The target is a bacterial MepB domain-containing protein, or possibly one domain of it, with this sequence: MTNRPWDILGLAQAPVPEAESADYGAGRAELHGLRLVLRIARTTPTKIGQFFTVWKRPHPGAAIAPLDDGDAVDAVIVAVADGGRHGYFIFSRAVLLERGVMSRAGMGGKRALRVYAPWCVPASSQAQRTQRWQGACFVAAGDRSGLEKQLEKLPDGAG

The starting design is an 81-residue helical minibinder: NIRRIVRLFYENFDAFVEAIEEAVRRAQKRGDYESVRRFNRILEIAFSYPDKFDNLGKDLDEETIKKLEEDFRDEAERVLQ

Backbone model:
């Protein structure tokens, strides 16, 4: 993937690509001591919203696992685009733990998510509830002030 | 059980992922970490297909789709046994 959706972050260094989830623009970056996992969600033809994977390989040869509360990850940032509309979800560690995306001491967690940008109109109650909590993490493209506000919610990189 | 999992894979990928993740949680609770590893391998394999299966009717003919379905079923059965 040659797209550069991360320019809004103002990174001092380009993100470090991750080969195993390259279909989802996988990368890692650091911003002001915050350790970020980067993803680009993909539209799927039969479902509303966008989909991405967010698993790790704990060591070579291991099975995949969710991101864990012991991992050096302060947030997962997900770029979304549809029909000229663009934006970002900034999922803090706290949100990822609250919503069961990050595992706790290796228990539970998720390996993929569907996200619903504000322009999506999901029909089911479950998808609407999901869109609602995700919407609190959303920043429209070009909204640098909104991005800074979301990043201010993150704890210092010390933990 | 395997046949239902393979059916979900092609009919509702989100539901397939959720079902396998629930199976992982159950295996973790009972301390069956061999099954945990196997279920995570199933998800890894499945994630290698999602873009192609979401667009199967656009890019592949019906016989190729059947071959891919058989390949995934065989791999899933091998890992789950």
């Amino acid at each position: 993937m040659t797209n550069r959706p991360w320019d809004i972050l103002g990174l001092a260094q380009a993100p470090v690509p991750e080969a195993e989830s390259a279909d989802y623009g996988a990368g890692r970056a650091e911003l002001h001591g915050l350790r970020l996992v980067l993803r680009i969600a993909r539209t799927t033809p039969t479902k509303i919203g966008q989909f991405f994977t967010v698993w790790k390989r704990p060591h070579p040869g291991a099975a995949i696992a969710p991101l864990d509360d012991g991992d050096a990850v302060d947030a997962v940032i997900v770029a979304v685009a549809d029909g000229g509309r663009h934006g970002y979800f900034i999922f803090s560690r706290a949100v990822l733990l609250e919503r069961g995306v990050m595992s706790r001491a290796g228990m539970g967690g998720k390996r993929a998510l569907r996200v619903y940008a504000p322009w999506c109109v999901p029909a089911s109650s479950q998808a609407q509830r999901t869109q609602r909590w995700q919407g609190a993490c959303f920043v429209a493209a070009g909204d640098r002030s909104g991005l800074e506000k979301q990043l201010e919610k993150l704890p210092d990189g010390a933990g | 059980n395997i046949r239902r999992i393979v059916r979900l894979f092609y009919e509702n990928f989100d539901a397939f992922v959720e079902a396998i993740e629930e199976a992982v949680r159950r295996a973790q609770k009972r301390g069956d970490y061999e099954s945990v590893r196997r279920f995570n391998r199933i998800l890894e394999i499945a994630f290698s297909y999602p873009d192609k299966f979401d667009n199967l009717g656009k890019d592949l003919d019906e016989e190729t789709i059947k071959k891919l379905e058989e390949d995934f079923r065989d791999e899933a059965e091998r890992v789950l046994q």

The site combines strand residues of the target, including F51, T53, A112 and R114, with loops rich in positive side chains such as R42, K47, R57 and R111. The starting binder meets it mainly through helices 2 and 3. Every structure and outcome here is a computational prediction, and none comes from experiment. Substitutions are always in the binder, and each candidate is built from and compared with the running best, initially the starting design.

The first candidate makes V24→I in helix 2, where the valine only grazes target R111. Predicted affinity is essentially unchanged. The larger isoleucine does pack against R111, but with no evident benefit, so the starting design stays.

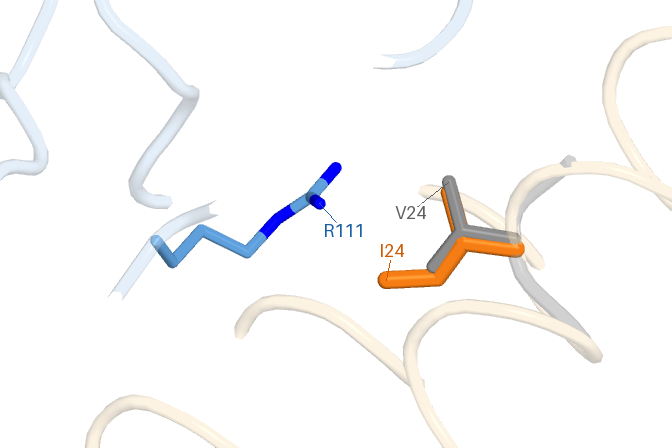
Binder V24→I is shown with the old side chain gray, the new one orange and target R111 blue. The close-ups each come from a single predicted structure, whose polar contacts are dashed; the discussion ignores those that don't recur across predictions.

Next come K29→R and N40→R. Binder K29, in helix 2, brushes target M107, while N40, in helix 3, rests on target I64 and hydrogen-bonds to its backbone and to target R111. The pair is computed to be strongly unfavorable. No reliable bound arrangement emerges. An arginine at position 40 might crowd or repel R111, though its effect is not isolated.

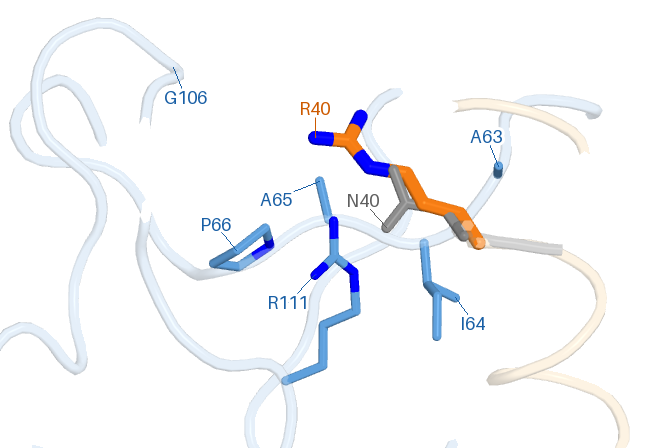
Binder N40→R is shown among target residues including A63, I64 and R111.

N12→A and Q28→S alter two polar residues. Binder N12, in a loop, hydrogen-bonds to target K47, and Q28, in helix 2, lies against target M107 and hydrogen-bonds to the backbone of G106 and G108. Predicted affinity is far lower, and the binder cannot be placed with confidence. The shorter side chains probably cannot preserve those bonds, but either change could be responsible.

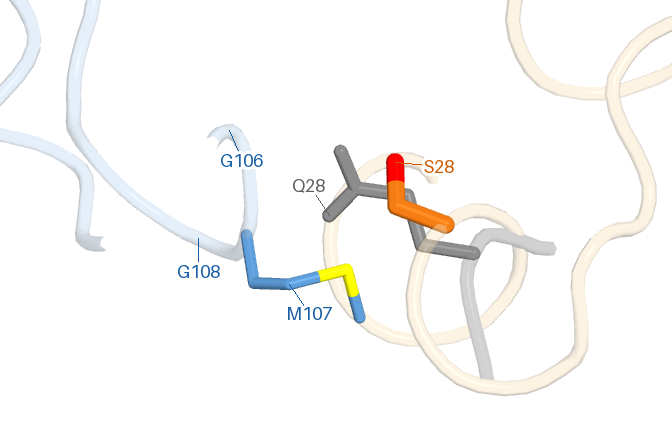
Binder Q28→S is laid onto the earlier pose beside target G106, M107 and G108.

Another candidate combines N12→A with N40→R, changing the asparagines that hydrogen-bond to target K47 and to target I64 and R111, respectively. This is expected to reduce affinity greatly, again without a dependable pose. Lost hydrogen bonds are a plausible cause, although neither substitution has been seen alone.

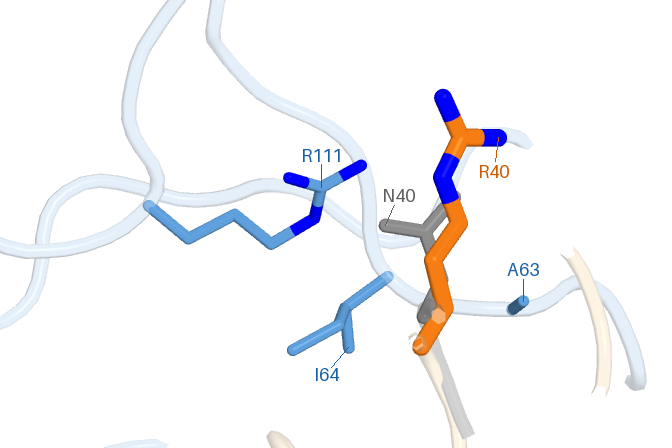
Binder N40→R appears with target A63, I64 and R111.

D51→P comes with E62→K. Binder D51, in helix 3, forms a salt bridge with target R42, whereas E62, in helix 4, has no lasting target contact. Predicted affinity is far higher, and both substitutions enter the running best. The pose shifts, and the proline packs against target D23, Y24 and R42. The backbone of binder F47 now hydrogen-bonds to target Y24, binder P50 meets target T44, and binder N40 meets target A63, while helix 2 gives up contacts with target G106, G108 and K110. Proline may suit this spot because it offers nonpolar surface and removes a negative charge near target D23. Binder K62 still makes no steady contact, so proline is the likelier contributor, but the two are not separated.

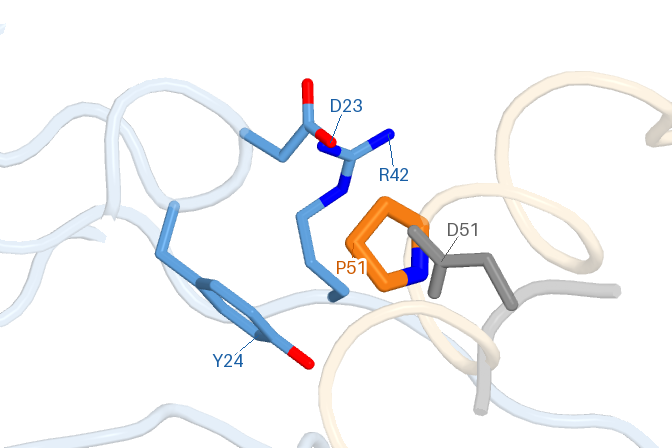
Binder D51→P is shown with target D23, Y24 and R42.

K58→W replaces a loop lysine that has no steady partner on the target. The change is computed to be highly unfavorable, even though the tryptophan packs against target T43, T44 and P45. These contacts do not explain the loss, and they show that added contact need not improve a design.

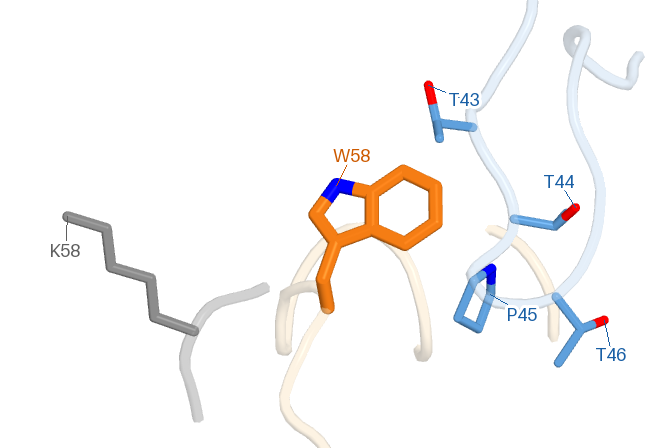
Binder K58→W is shown near target T43, T44, P45 and T46, with the old binder laid onto the new pose.

E21→I changes a helix 2 glutamate that packs against target R111, hydrogen-bonds to its backbone and forms a salt bridge with its side chain. Predicted affinity is much lower. Isoleucine keeps only the packing, and binder N40 also loses its hold on target I64 and R111. The carboxylate appears to be what matters, since a hydrocarbon can neither pair with a charge nor accept a hydrogen bond.

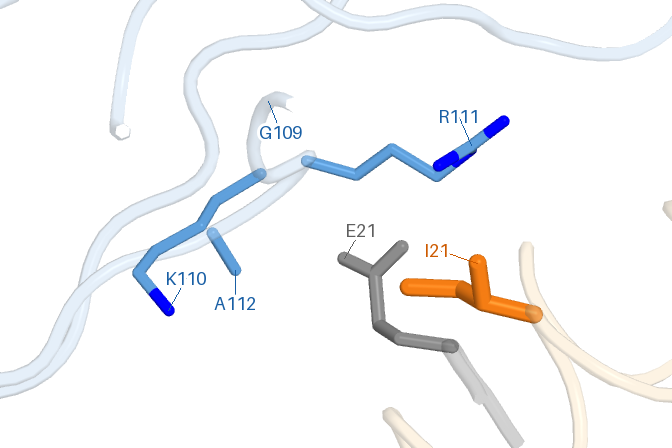
Binder E21→I is shown beside target G109, K110, R111 and A112.

L43→I and P51→R both fall in helix 3. Binder L43 lightly contacts target I64 and R111, and P51 sits against target D23, Y24 and R42. Together they are expected to reduce affinity sharply, and no trustworthy pose results. A long, positive side chain may be a poor neighbor for target R42, though the isoleucine could also contribute.

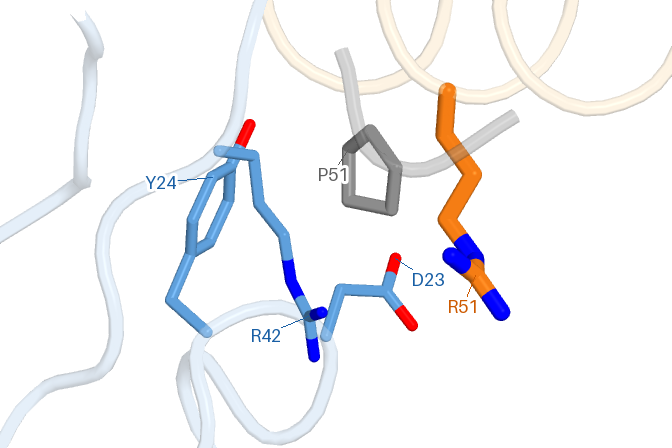
Binder P51→R appears with target D23, Y24 and R42.

D14→G is paired with N55→S. In helix 2, binder D14 lies against target K47 and forms a salt bridge with target R114; in helix 3, N55 hydrogen-bonds to target R42. Predicted affinity falls steeply, and the binder's placement becomes uncertain. Both polar interactions are at risk, and glycine may also loosen the helix.

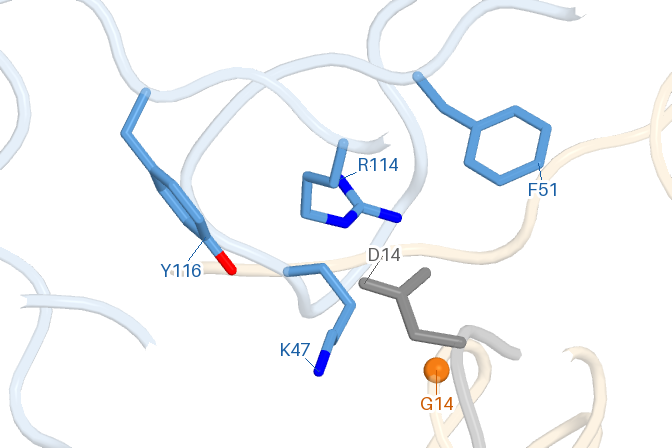
Binder D14→G is laid onto the earlier pose near target K47, F51, R114 and Y116.

F53→R replaces a helix 3 ring that rests on target P45. It is computed to be very unfavorable. Arginine scarcely reaches P45, binder F47 loses its hydrogen bond to target Y24, and binder P50 loses its packing, although Q28 regains contacts. Aromatic rings stack well on proline, and this pairing may steady the neighboring interface.

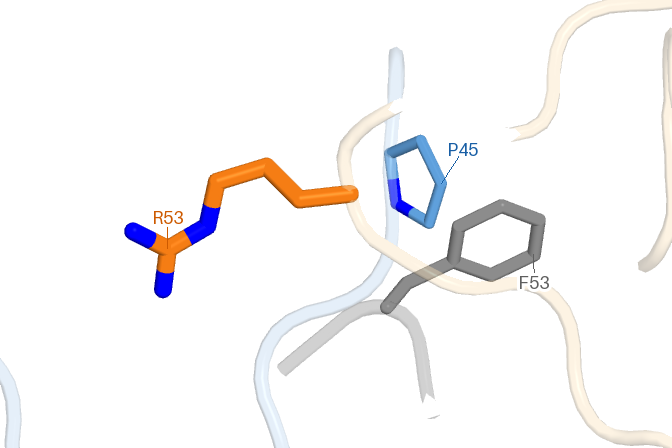
Binder F53→R is shown next to target P45.

F13→Y and E21→F change helix 2, where binder F13 packs against target F51 and E21 pairs with target R111. Predicted affinity is far lower. The tyrosine retains F51 and adds target T44, while the new phenylalanine lies on target A112. Losing the glutamate's polar bonds is a likely cause, as with E21→I, but the tyrosine's own effect is unknown.

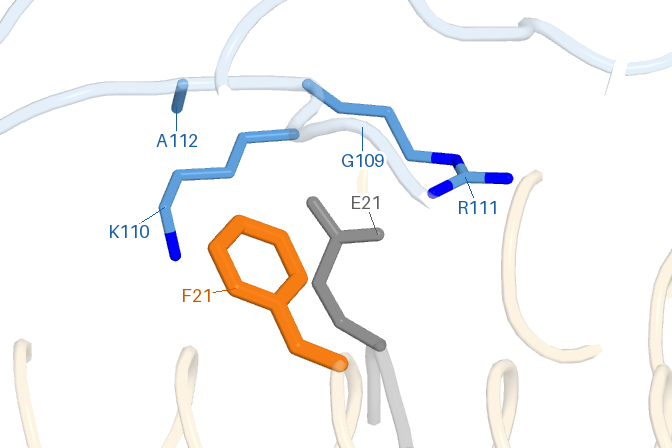
Binder E21→F is shown beside target G109, K110, R111 and A112.

D14→Y and E18→R replace helix 2 residues that form salt bridges with target R114 and K110, respectively. The computed effect is about neutral, so neither is carried forward. Tyrosine packs against target F51, L113 and R114, and the arginine finds no steady partner. New packing may offset the lost charge pairs, which suggests that position 14 need not be acidic.

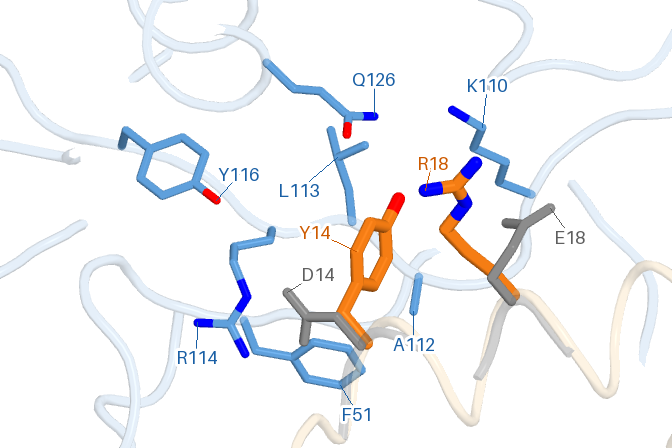
Binder D14→Y and E18→R are shown with target residues including F51, K110, L113 and R114.

G57→I adds a side chain at a loop position with no persistent target contact. This is expected to reduce affinity greatly. Isoleucine just skims target T43, which explains little. Perhaps the loop needs a backbone shape that glycine adopts more easily.

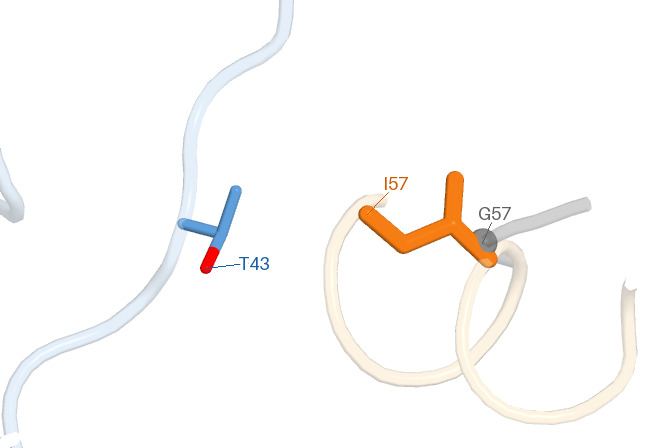
Binder G57→I is shown near target T43.

F13→R exchanges the ring lying against target F51 for a positive side chain. Predicted affinity is much lower. Arginine still packs against F51, but the pose shifts, and binder D14 and N40 lose their packing with target K47 and A63, respectively. A flexible, charged chain is probably a poor substitute for contact between aromatic rings.

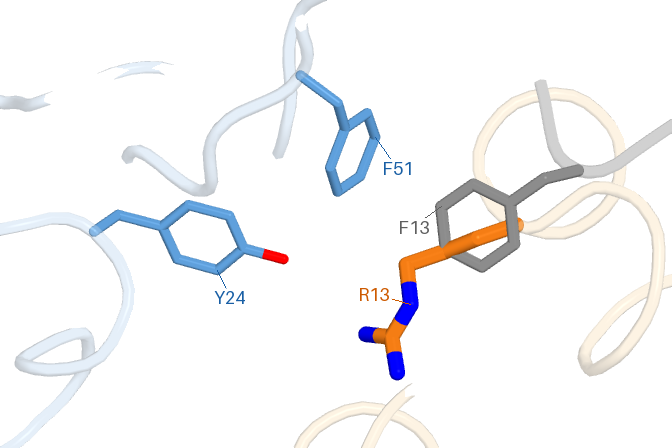
Binder F13→R appears with target Y24 and F51.

P50→S alters a helix 3 proline that contacts target T44 and F51. The substitution is computed to be unfavorable. Serine only grazes target Y24, and binder F47 and P51 lose their interactions with that tyrosine, while helix 2 recovers some of its original contacts. A small polar residue seems to offer too little packing surface here.

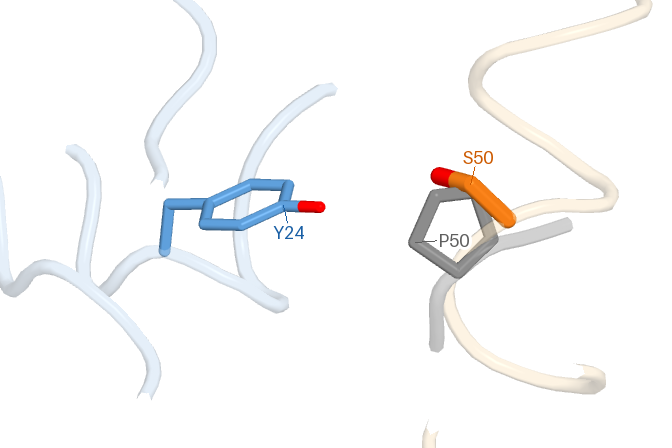
Binder P50→S is shown by target Y24, with the old binder laid onto the new pose.

F13→D puts an acid in place of the ring that meets target F51. Predicted affinity drops a long way, and no convincing pose is found. With both arginine and aspartate faring badly, this position appears to need a nonpolar, probably aromatic, surface.

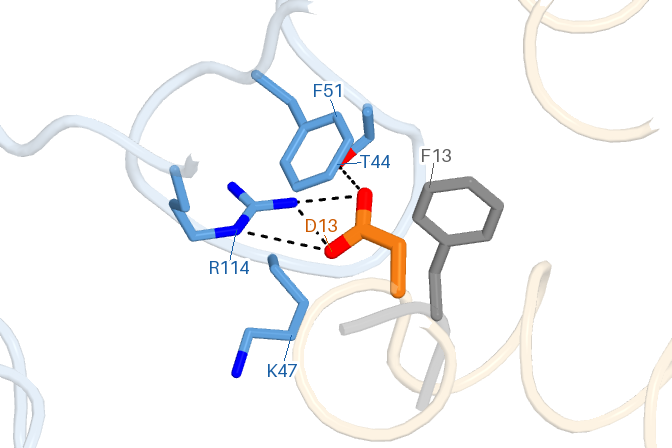
Binder F13→D is shown among target T44, K47, F51 and R114.

N40→K accompanies P51→Q. Binder N40 rests on target A63 and I64 and hydrogen-bonds to R111, while P51 contacts target D23, Y24 and R42. The pair is expected to reduce affinity. Lysine keeps A63 but brings a positive charge close to R111, and glutamine keeps D23 and R42 but misses Y24. Binder E21 also loses its packing and backbone hydrogen bond with target R111. Repulsion and poorer packing may both play a part.

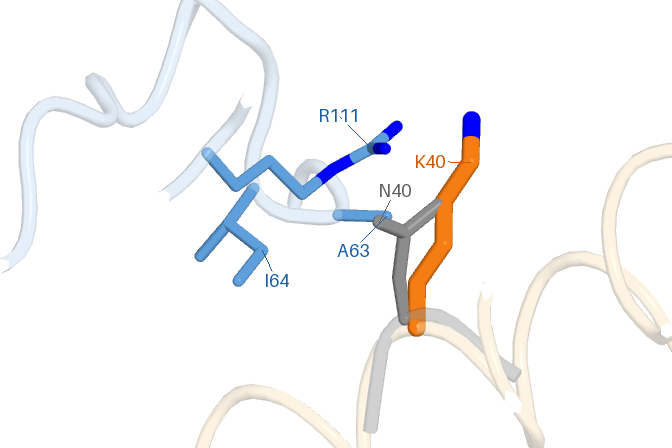
Binder N40→K appears with target A63, I64 and R111.

P50→M revisits the proline that lies against target T44 and F51. Predicted affinity is higher, and this candidate becomes the running best. Methionine packs against T44, though not F51, and binder Y10 in helix 1 now rests on target P45 and T46, with its backbone hydrogen-bonded to T46. Taken with the serine result, this suggests that position 50 benefits from nonpolar contact with T44, and that part of the gain may come indirectly through Y10.

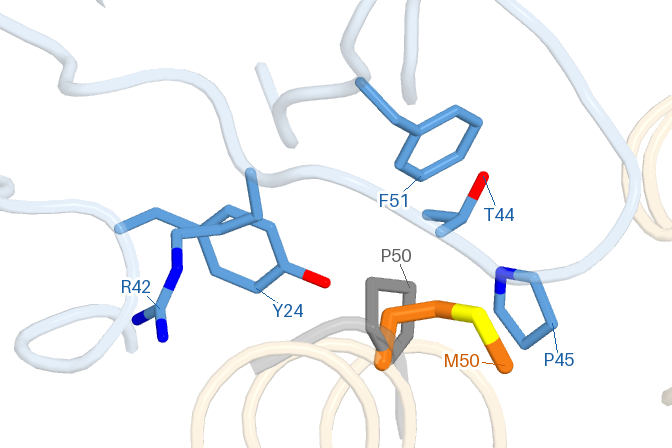
Binder P50→M is shown with target Y24, R42, T44, P45 and F51.

The best design overall carries P50→M, D51→P and E62→K. Its interface is modelled with confidence, and its predicted affinity is far higher than that of the start. Its sequence is: NIRRIVRLFYENFDAFVEAIEEAVRRAQKRGDYESVRRFNRILEIAFSYMPKFDNLGKDLDKETIKKLEEDFRDEAERVLQ

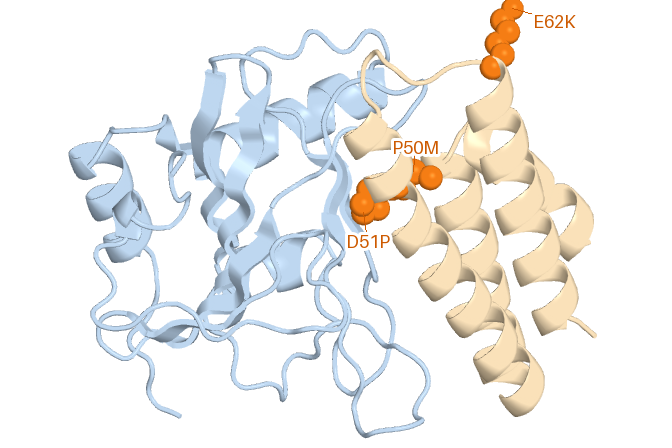
The whole final complex is shown with the target pale blue, the binder pale orange and the side chains that differ from the start as orange spheres.

For this target, the predictions favor nonpolar packing surrounded by acidic and neutral polar partners for its positive side chains. On the binder, the packing comes from phenylalanine at 13 against target F51, phenylalanine at 53 against target P45, methionine at 50 against target T44, and proline at 51 against target D23, Y24 and R42. Binder F47 lies across target F51, T53, W55, R111 and A112, and binder Y10 covers target P45 and T46, though neither is varied here.

Among the polar positions, the clearest predicted preference is for glutamate at 21, facing target R111. Asparagines at 12, 40 and 55 look worth keeping, although the evidence comes from paired substitutions. Binder D14, E44 and D54 form modelled salt bridges with target R114, R57 and R42, respectively, and position 14 may accept a tyrosine that packs instead. The predictions argue against charge at binder position 13, arginine at 53, a hydrophobic residue at 21, serine at 50 and bulky hydrophobic residues at loop positions 57 and 58. Less certainly, they also disfavor positive side chains at 40 and 51, where the target already presents arginines.